A tyrosine flanked by lysines and a phenylalanine marked the site on this target, a DinB family protein from Bacteroidota. Aromatic and positively charged side chains sat close together there, facing a helical minibinder of 67 residues.

Target sequence: MKEKILSANARYTAEVEALLNELASLGDERLNRKPADGGWSAIQTLHHLILVEENSIAYIYKKLSFNPQLEKIGLNAWLRSLLLRLSLRSPIKFKAPKSASNELIPERGTLEEISARWQKIRGEWEGFFEKMSPELYDKAAYKHPRAGRLSWLQMIDFFNSHFERHRRQARRAVL

Starting binder: SEEVEKTLEAMQAEIDALEEAIKILEELIAENGDNSEELKKLKMILEEELFDVQFEKFLYESIYGPQ

Folding the sequences together gives this model.
């Protein structure tokens, strides 16, 4: 199991490196150019991919730090009812929804900065999997908003699929 | 994306409710001293749920939000 996870993660890292090499000849001005439709530049698109991976590993570390003292299934309905009752008693001021991902993406950058940051997070994922204890191999710790809990291999597959979509977007942005 | 915006608004409302419930629990724990053990367990459960919803909202917006 560990060997399959490490192999899948290394294959994804190689695809990241191949894209960075592909873009290296284009120059940072072209990589920061926004498409005519006002969408993301290639640099913004790559920053987005990095941020998803960084937030994902931070989520995993924090999730694994929780002590599983209570099984939550039977309590979820009771808790939701209690939360509603408590919220209705409080004069809470609800905040307007706010887009977090666009606010976190730098407007401009360089491929050198992107390469260093992506290599760092790819190394952090490799180190995490290398140090991962055997009791975690069967754990579905990663929570996807539509797919639910993912195995480690399924999470890496999600990263790869998400990368492929944005690789196409980055390639379009530099045409 | 009217559907995406409505989903993000619902996730934010859940976050806001969890944050307020945790705040109320903190006040109740401070008031009840030695009798707060069940309240502390509930707070831990809510903190885990809040953390999950915050990450889900981030990831949902990252996948389906404006690009």
């Amino acid at each position: 199991m560990k060997e399959k996870i490490l192999s899948a993660n290394a294959r994804y890292t190689a695809e990241v490196e191949a894209l960075l090499n592909e873009l290296a000849s284009l120059g940072d001005e072209r990589l920061n150019r926004k498409p005519a439709d006002g969408g993301w530049s290639a640099i913004q698109t790559l920053h987005h991919l990095i941020l998803v991976e960084e937030n994902s590993i931070a989520y995993i570390y924090k999730k694994l730090s929780f002590n599983p003292q209570l099984e939550k299934i039977g309590l979820n309905a009771w808790l939701r009812s209690l939360l509603l009752r408590l919220s209705l008693r409080s004069p809470i001021k609800f905040k307007a929804p706010k887009s977090a991902s666009n606010e976190l993406i730098p407007e401009r950058g360089t491929l050198e900065e992107i390469s260093a940051r992506w290599q760092k997070i790819r190394g952090e994922w490799e180190g995490f999997f290398e140090k991962m204890s055997p009791e975690l191999y069967d754990k579905a710790a990663y929570k996807h908003p539509r797919a639910g809990r993912l195995s480690w291999l399924q999470m890496i597959d999600f990263f790869n699929s998400h990368f492929e979509r944005h690789r196409r977007q980055a390639r379009r942005a530099v045409l | 994306s009217e559907e995406v915006e409505k989903t993000l608004e619902a996730m934010q409302a859940e976050i806001d409710a969890l944050e307020e419930a945790i705040k109320i629990l903190e006040e109740l724990i401070a008031e009840n001293g030695d009798n707060s053990e069940e309240l502390k367990k509930l707070k831990m459960i809510l903190e885990e749920e809040l953390f999950d919803v915050q990450f889900e909202k981030f990831l949902y917006e990252s996948i389906y939000g404006p690009q």

The binder's second helix made most of the contacts, with its Phe51, Asp52 and Phe55 gathered around that tyrosine, the target's Tyr59. All structures and effects on binding were computed, and none was measured. Each trial mutated the best binder so far, called the parent sequence, and was compared with it.

The first trial changed Glu48 to Ile, Phe51 to Ile, Asp52 to Tyr and Phe55 to Ile, and came out far behind in the prediction. No reliable bound structure emerged. In the parent sequence, Asp52 had hydrogen-bonded to target Tyr59 and formed salt bridges with target Lys63 and Arg149, which an uncharged tyrosine could not replace. The other mutations also altered interface residues, so the cause remained uncertain.

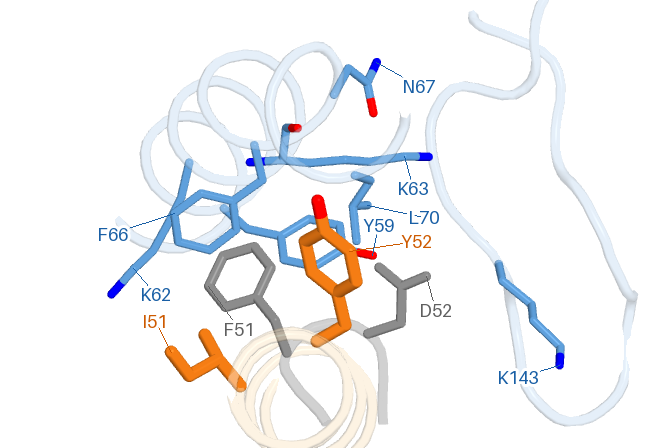
Binder Asp52 to Tyr and Phe51 to Ile near target Tyr59, Lys63 and Phe66, with old side chains gray, new ones orange and target residues blue. Here and below, any dashes link polar atoms that lie close in one sampled model; some don't hold up in repeat predictions, and the text doesn't count them.

Next came Ile45 to Tyr, Ser62 to His, Pro66 to Ile and Gln67 to Met, which together finished behind in the prediction. The new side chains found packing partners on the target: Tyr45 on Leu75, His62 on His48, Ile66 on Trp40, and Met67 on Arg165 and His166. However, the binder's tail lost its backbone hydrogen bonds to target Trp40 and Gln169, and contacts with target Leu79 and Leu83 disappeared. The added packing apparently did not repay those losses.

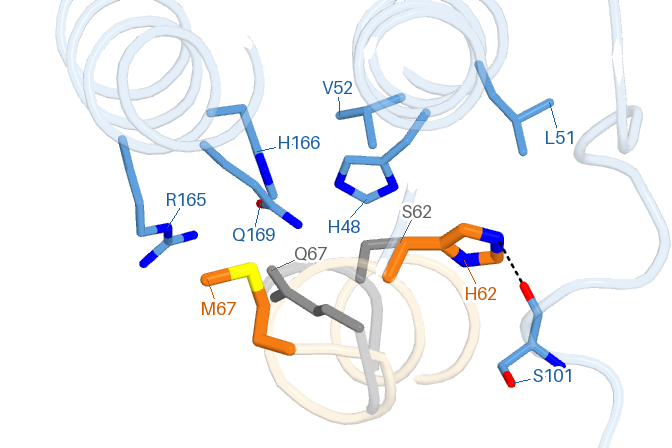
Ser62 to His and Gln67 to Met, with target His48, Arg165 and His166.

With Met44 to Glu and Phe51 to Leu, the binder came out ahead in the prediction. Leu51 kept the phenylalanine's contacts with target Tyr59, Lys62 and Phe66 and also reached Lys63. Glu44 packed on target Phe66, whereas methionine had lacked a steady partner. Binder Glu47, Glu48 and Phe55 gained contacts too, although Leu46 lost one. The smaller leucine may have let the helix settle more closely, but neither mutation was tested alone. Both entered the parent sequence.

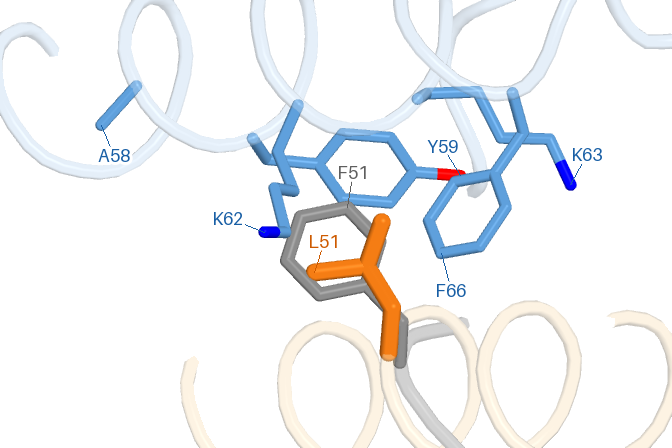
Phe51 to Leu among target Tyr59, Lys62, Lys63 and Phe66.

Combining Asp34 to Pro, Leu42 to Ala, Leu51 to Phe and Phe55 to His left the design far behind in the prediction. Restoring Phe51 gave up the contact with target Lys63, and binder Glu44 and Glu47 came away from target Phe66. His55 hydrogen-bonded to the backbone of target Lys143 but lacked the phenylalanine's packing on target Asn55 and Ser56. A smaller, more polar ring probably filled this spot less well. Positions 34 and 42 had little or no target contact in either form.

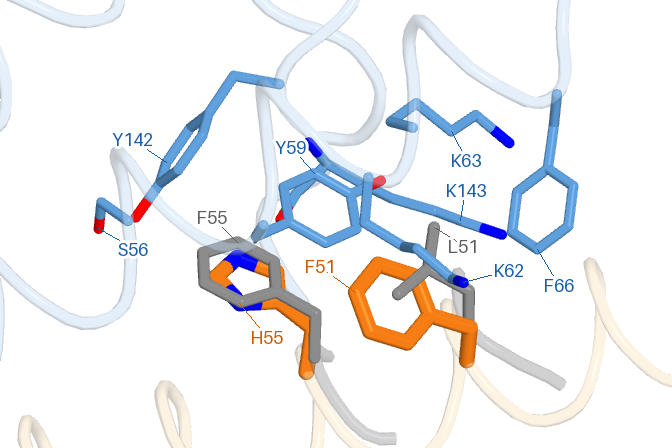
Phe55 to His and Leu51 to Phe, with target Tyr59, Phe66, Tyr142 and Lys143.

The prediction put the next set ahead: Glu38 to Lys, Leu42 to Ala, Ile45 to Glu and Ile63 to Leu. Leu63 still packed on target His144 and Phe158 and added His162, though the backbone hydrogen bond to target Arg165 was absent. Leucine branches farther from the backbone than isoleucine, which may have suited this cluster of rings and generally favors a helix. Ala42 packed on target Leu79, Lys38 and Glu45 had no steady partners, and binder Glu44 left target Phe66. All four mutations were carried forward, with the credit unresolved.

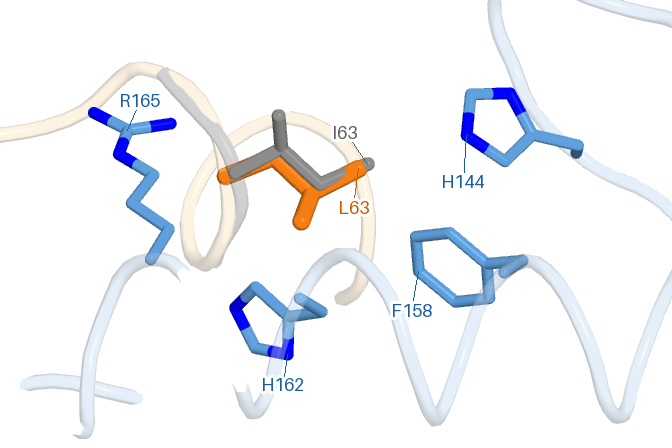
Ile63 to Leu beside target His144, Phe158 and His162.

Glu49 to Lys with Leu59 to Ile came out about level in the prediction, so the parent sequence stayed. Position 49 made no steady contact either way. Leu59 had touched target Tyr142, His144, Pro145 and Phe158, while Ile59 kept only Pro145, and binder Leu63 lost target His144. The contacts did not explain why this thinner packing cost so little.

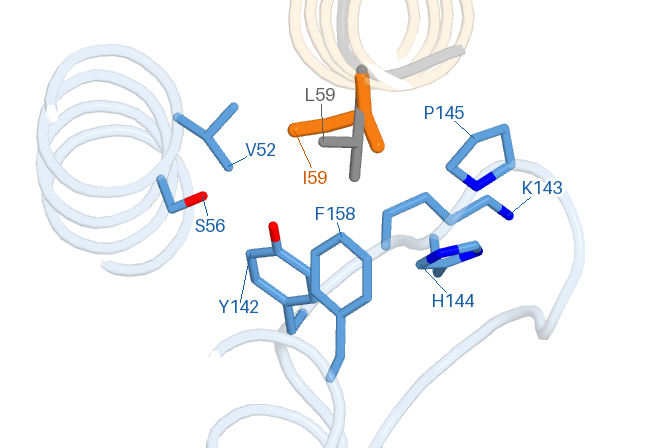
Leu59 to Ile near target Tyr142, His144, Pro145 and Phe158.

A trial of Glu48 to Thr, Leu59 to Phe, Tyr60 to Lys and Glu61 to Lys fell far behind in the prediction. The binder could not be placed with confidence. Glu48 had formed a salt bridge with target Lys63, Tyr60 had rested on target Pro145, and Glu61 had hydrogen-bonded to target Ser99. Removing acids and adding lysines may have been unfavorable near so many basic target residues, and Phe59 may have crowded the space that leucine had occupied.

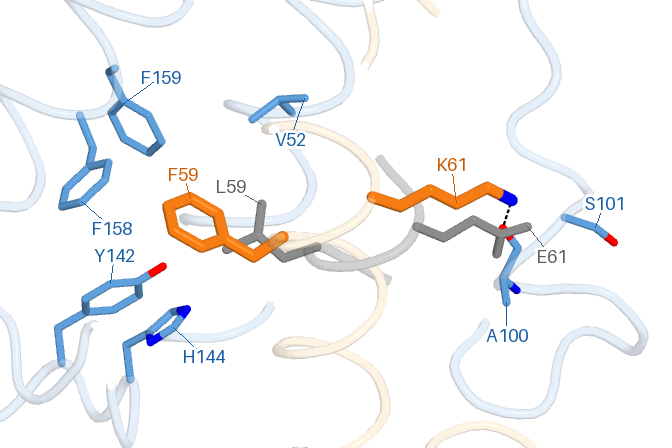
Leu59 to Phe and Glu61 to Lys, with target Ser101, Tyr142, His144 and Phe158.

Ala13 to Pro, Asp16 to Leu, Lys41 to Arg and Ala42 to Ser ended neither ahead nor behind in the prediction, and were not kept. Position 16 traded target Lys95 for Phe94, a natural partner for leucine. Arg41 no longer showed the lysine's close approach to the like charge of target Lys72, while Ser42 lost target Leu79. Pro13 had no steady contact. These peripheral changes may have been minor or may have canceled out.

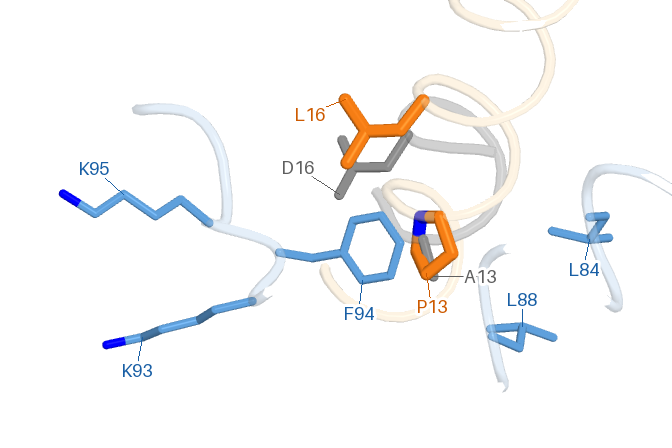
Asp16 to Leu and Ala13 to Pro near target Phe94 and Lys95.

When Glu20 to Ile, Leu51 to Lys, Glu56 to Ala and Ser62 to Ala were combined, the design landed far behind in the prediction. It yielded no dependable complex. Lys51 put a positive charge where leucine had packed against target Lys62 and Lys63, plausibly causing repulsion. Ala56 could not keep the salt bridge to target Lys143, nor Ala62 the side-chain hydrogen bond to target Ser101. Their separate effects were unknown.

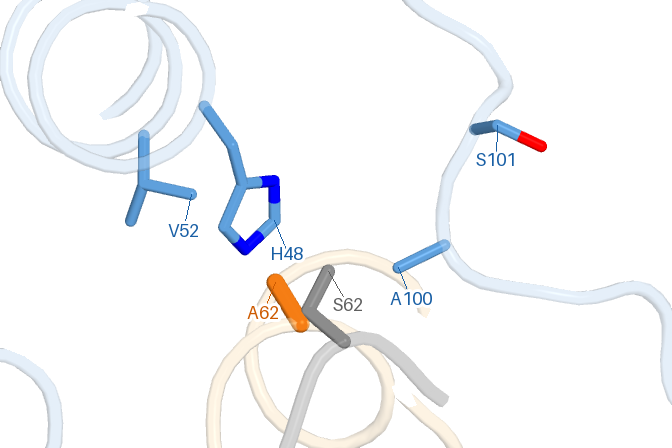
Ser62 to Ala near target His48, Val52 and Ser101.

Leu18 to Ile, Glu47 to Thr, Asp52 to Phe and Leu63 to Val came out far behind in the prediction, again without a trustworthy binding arrangement. As in the first trial, an aromatic ring had replaced Asp52, suggesting that its charge mattered beside target Lys63 and Arg149. The shorter Val63 and Thr47 might also have struggled to reach their target partners, including Phe158 and Phe66 respectively.

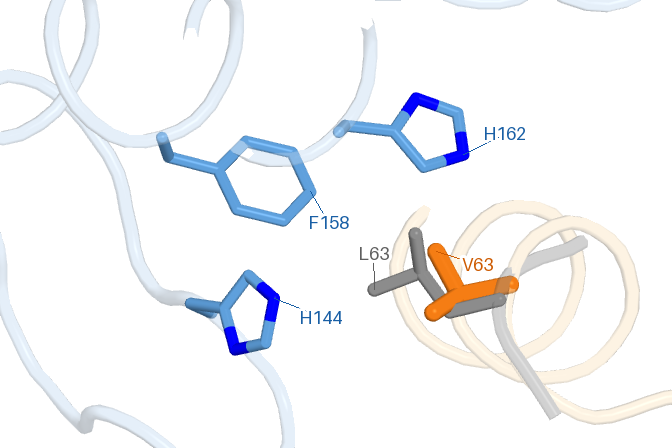
Leu63 to Val facing target His144, Phe158 and His162.

Another trial introduced Glu19 to Ala, Glu20 to Trp, Leu46 to Met and Glu56 to Tyr, and the prediction placed it behind. The binder shifted, with Trp20 packing on target Leu83, Ser87 and Phe94, and Met46 on target Arg80 and Leu83. Tyr56 lay along target Lys143, His144 and Pro145, hydrogen-bonding to the proline's backbone. Yet the salt bridges from Glu19 to target Lys95 and from Glu56 to target Lys143 were gone. Those charge pairs may have been worth more than the new packing.

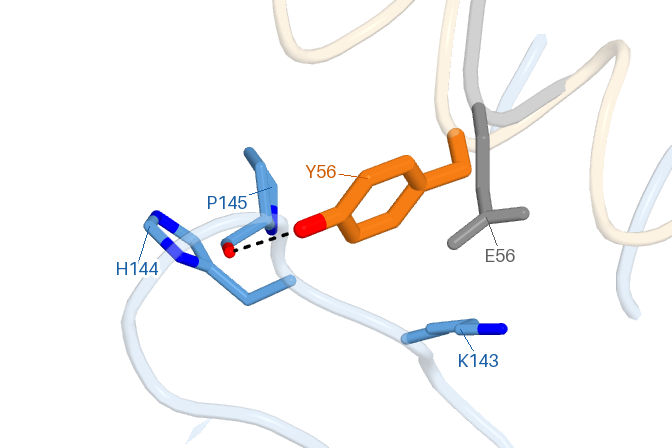
Glu56 to Tyr beside target Lys143, His144 and Pro145.

Changing Glu9 to Val, Asp16 to Glu, Phe58 to Ser and Tyr64 to Asp put the binder far behind in the prediction. Phe58 had covered target Val52, Asn55 and Ser101, whereas serine only grazed Asn55, probably leaving a gap. Binder Phe55, Leu63 and Gln67 each lost a contact, and Glu16 left target Lys95. A new salt bridge from Asp64 to target Arg146 and packing of Val9 on target Pro97 did not compensate.

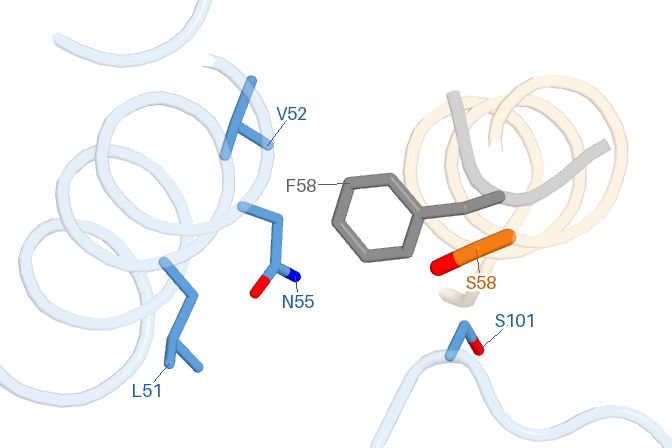
Phe58 to Ser near target Val52, Asn55 and Ser101.

Ala13 to Lys, Glu37 to Lys, Val53 to Ala and Ser62 to Ala moved the design ahead in the prediction. Only position 62 touched the target steadily, exchanging a hydrogen bond to target Ser101 for one from its backbone to target His48. Binder Glu44 also regained target Phe66. Alanine favors helices and may have helped at 53 and 62, though the contacts explained little. All four joined the parent sequence, suggesting that Ala62 had not by itself caused the earlier setback.

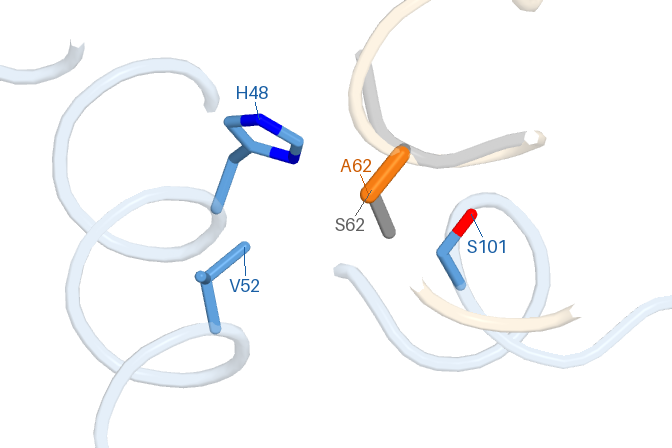
Ser62 to Ala, with target His48, Val52 and Ser101.

The combination of Ile24 to Val, Leu51 to Tyr, Phe55 to His and Pro66 to Asn trailed far behind in the prediction. Tyr51 lacked leucine's contacts with target Lys63 and Phe66, and Val24 lost target Leu86. His55 again gained a hydrogen bond to target Lys143 while giving up target Asn55 and Ser56. Asn66 engaged target Trp40 and Asn102, but neighboring Gln67 lost its backbone hydrogen bonds. Weaker central packing and a loosened tail could both have contributed.

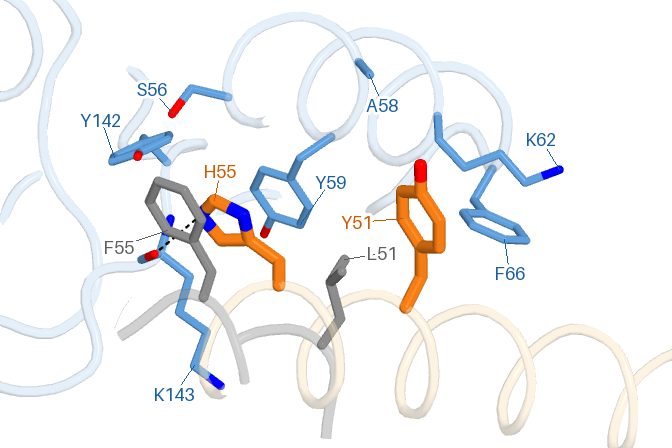
Phe55 to His and Leu51 to Tyr around target Tyr59, Lys62 and Tyr142.

Ala42 to Met, Leu46 to Tyr, Glu61 to Arg and Ala62 to Leu came out behind in the prediction. Met42 and Tyr46 found no steady partners, and Arg61 lost the hydrogen bond to target Ser99. Leu62 packed on target His48, Leu51 and Val52, but the binder shifted, pulling its Phe58 off target Val52 and its Leu59 off target Phe158. Like histidine earlier, leucine may have been too bulky at 62.

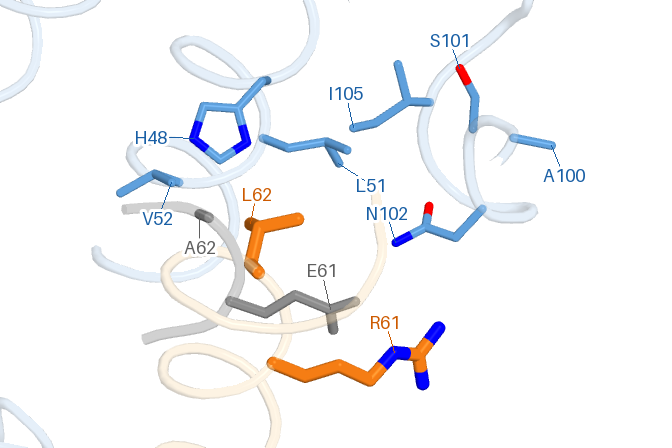
Ala62 to Leu and Glu61 to Arg near target His48, Val52 and Asn102.

The best design overall was the parent sequence from the thirteenth trial. It came out far ahead of the starting binder in the prediction, with a confidently modelled interface.

Final binder: SEEVEKTLEAMQKEIDALEEAIKILEELIAENGDNSKKLKKAKEELEEELLDAQFEKFLYEALYGPQ

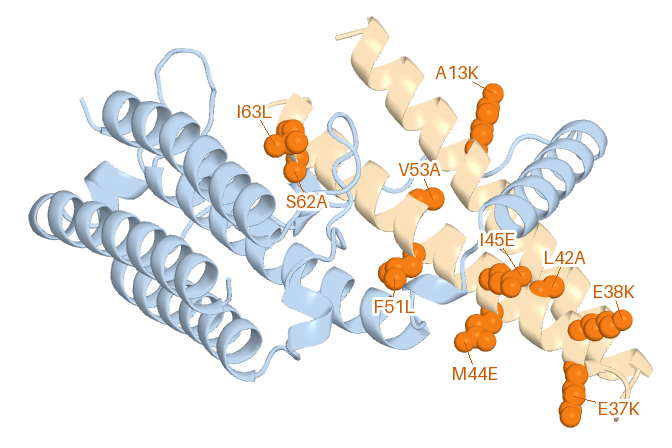
The final complex, with the target pale blue, the binder pale orange and side chains that differ from the start as orange spheres.

Because mutations always came in groups, the preferences at single positions remained inferences. The predictions favored a second helix with Leu51 and Phe55 around target Tyr59, Phe58 over target Val52, and Leu63 against target His144, Phe158 and His162. Position 59 took leucine or isoleucine, and position 62 did best when small. Acidic residues at binder positions 48, 52 and 56 matched target Lys63, Arg149 and Lys143, while Glu61 bonded to target Ser99 and Gln67 held the tail against target Trp40. The predictions argued against removing those acids, putting lysine or an aromatic ring at 51, shrinking Phe55 or Phe58, and adding bulk at the expense of established polar contacts.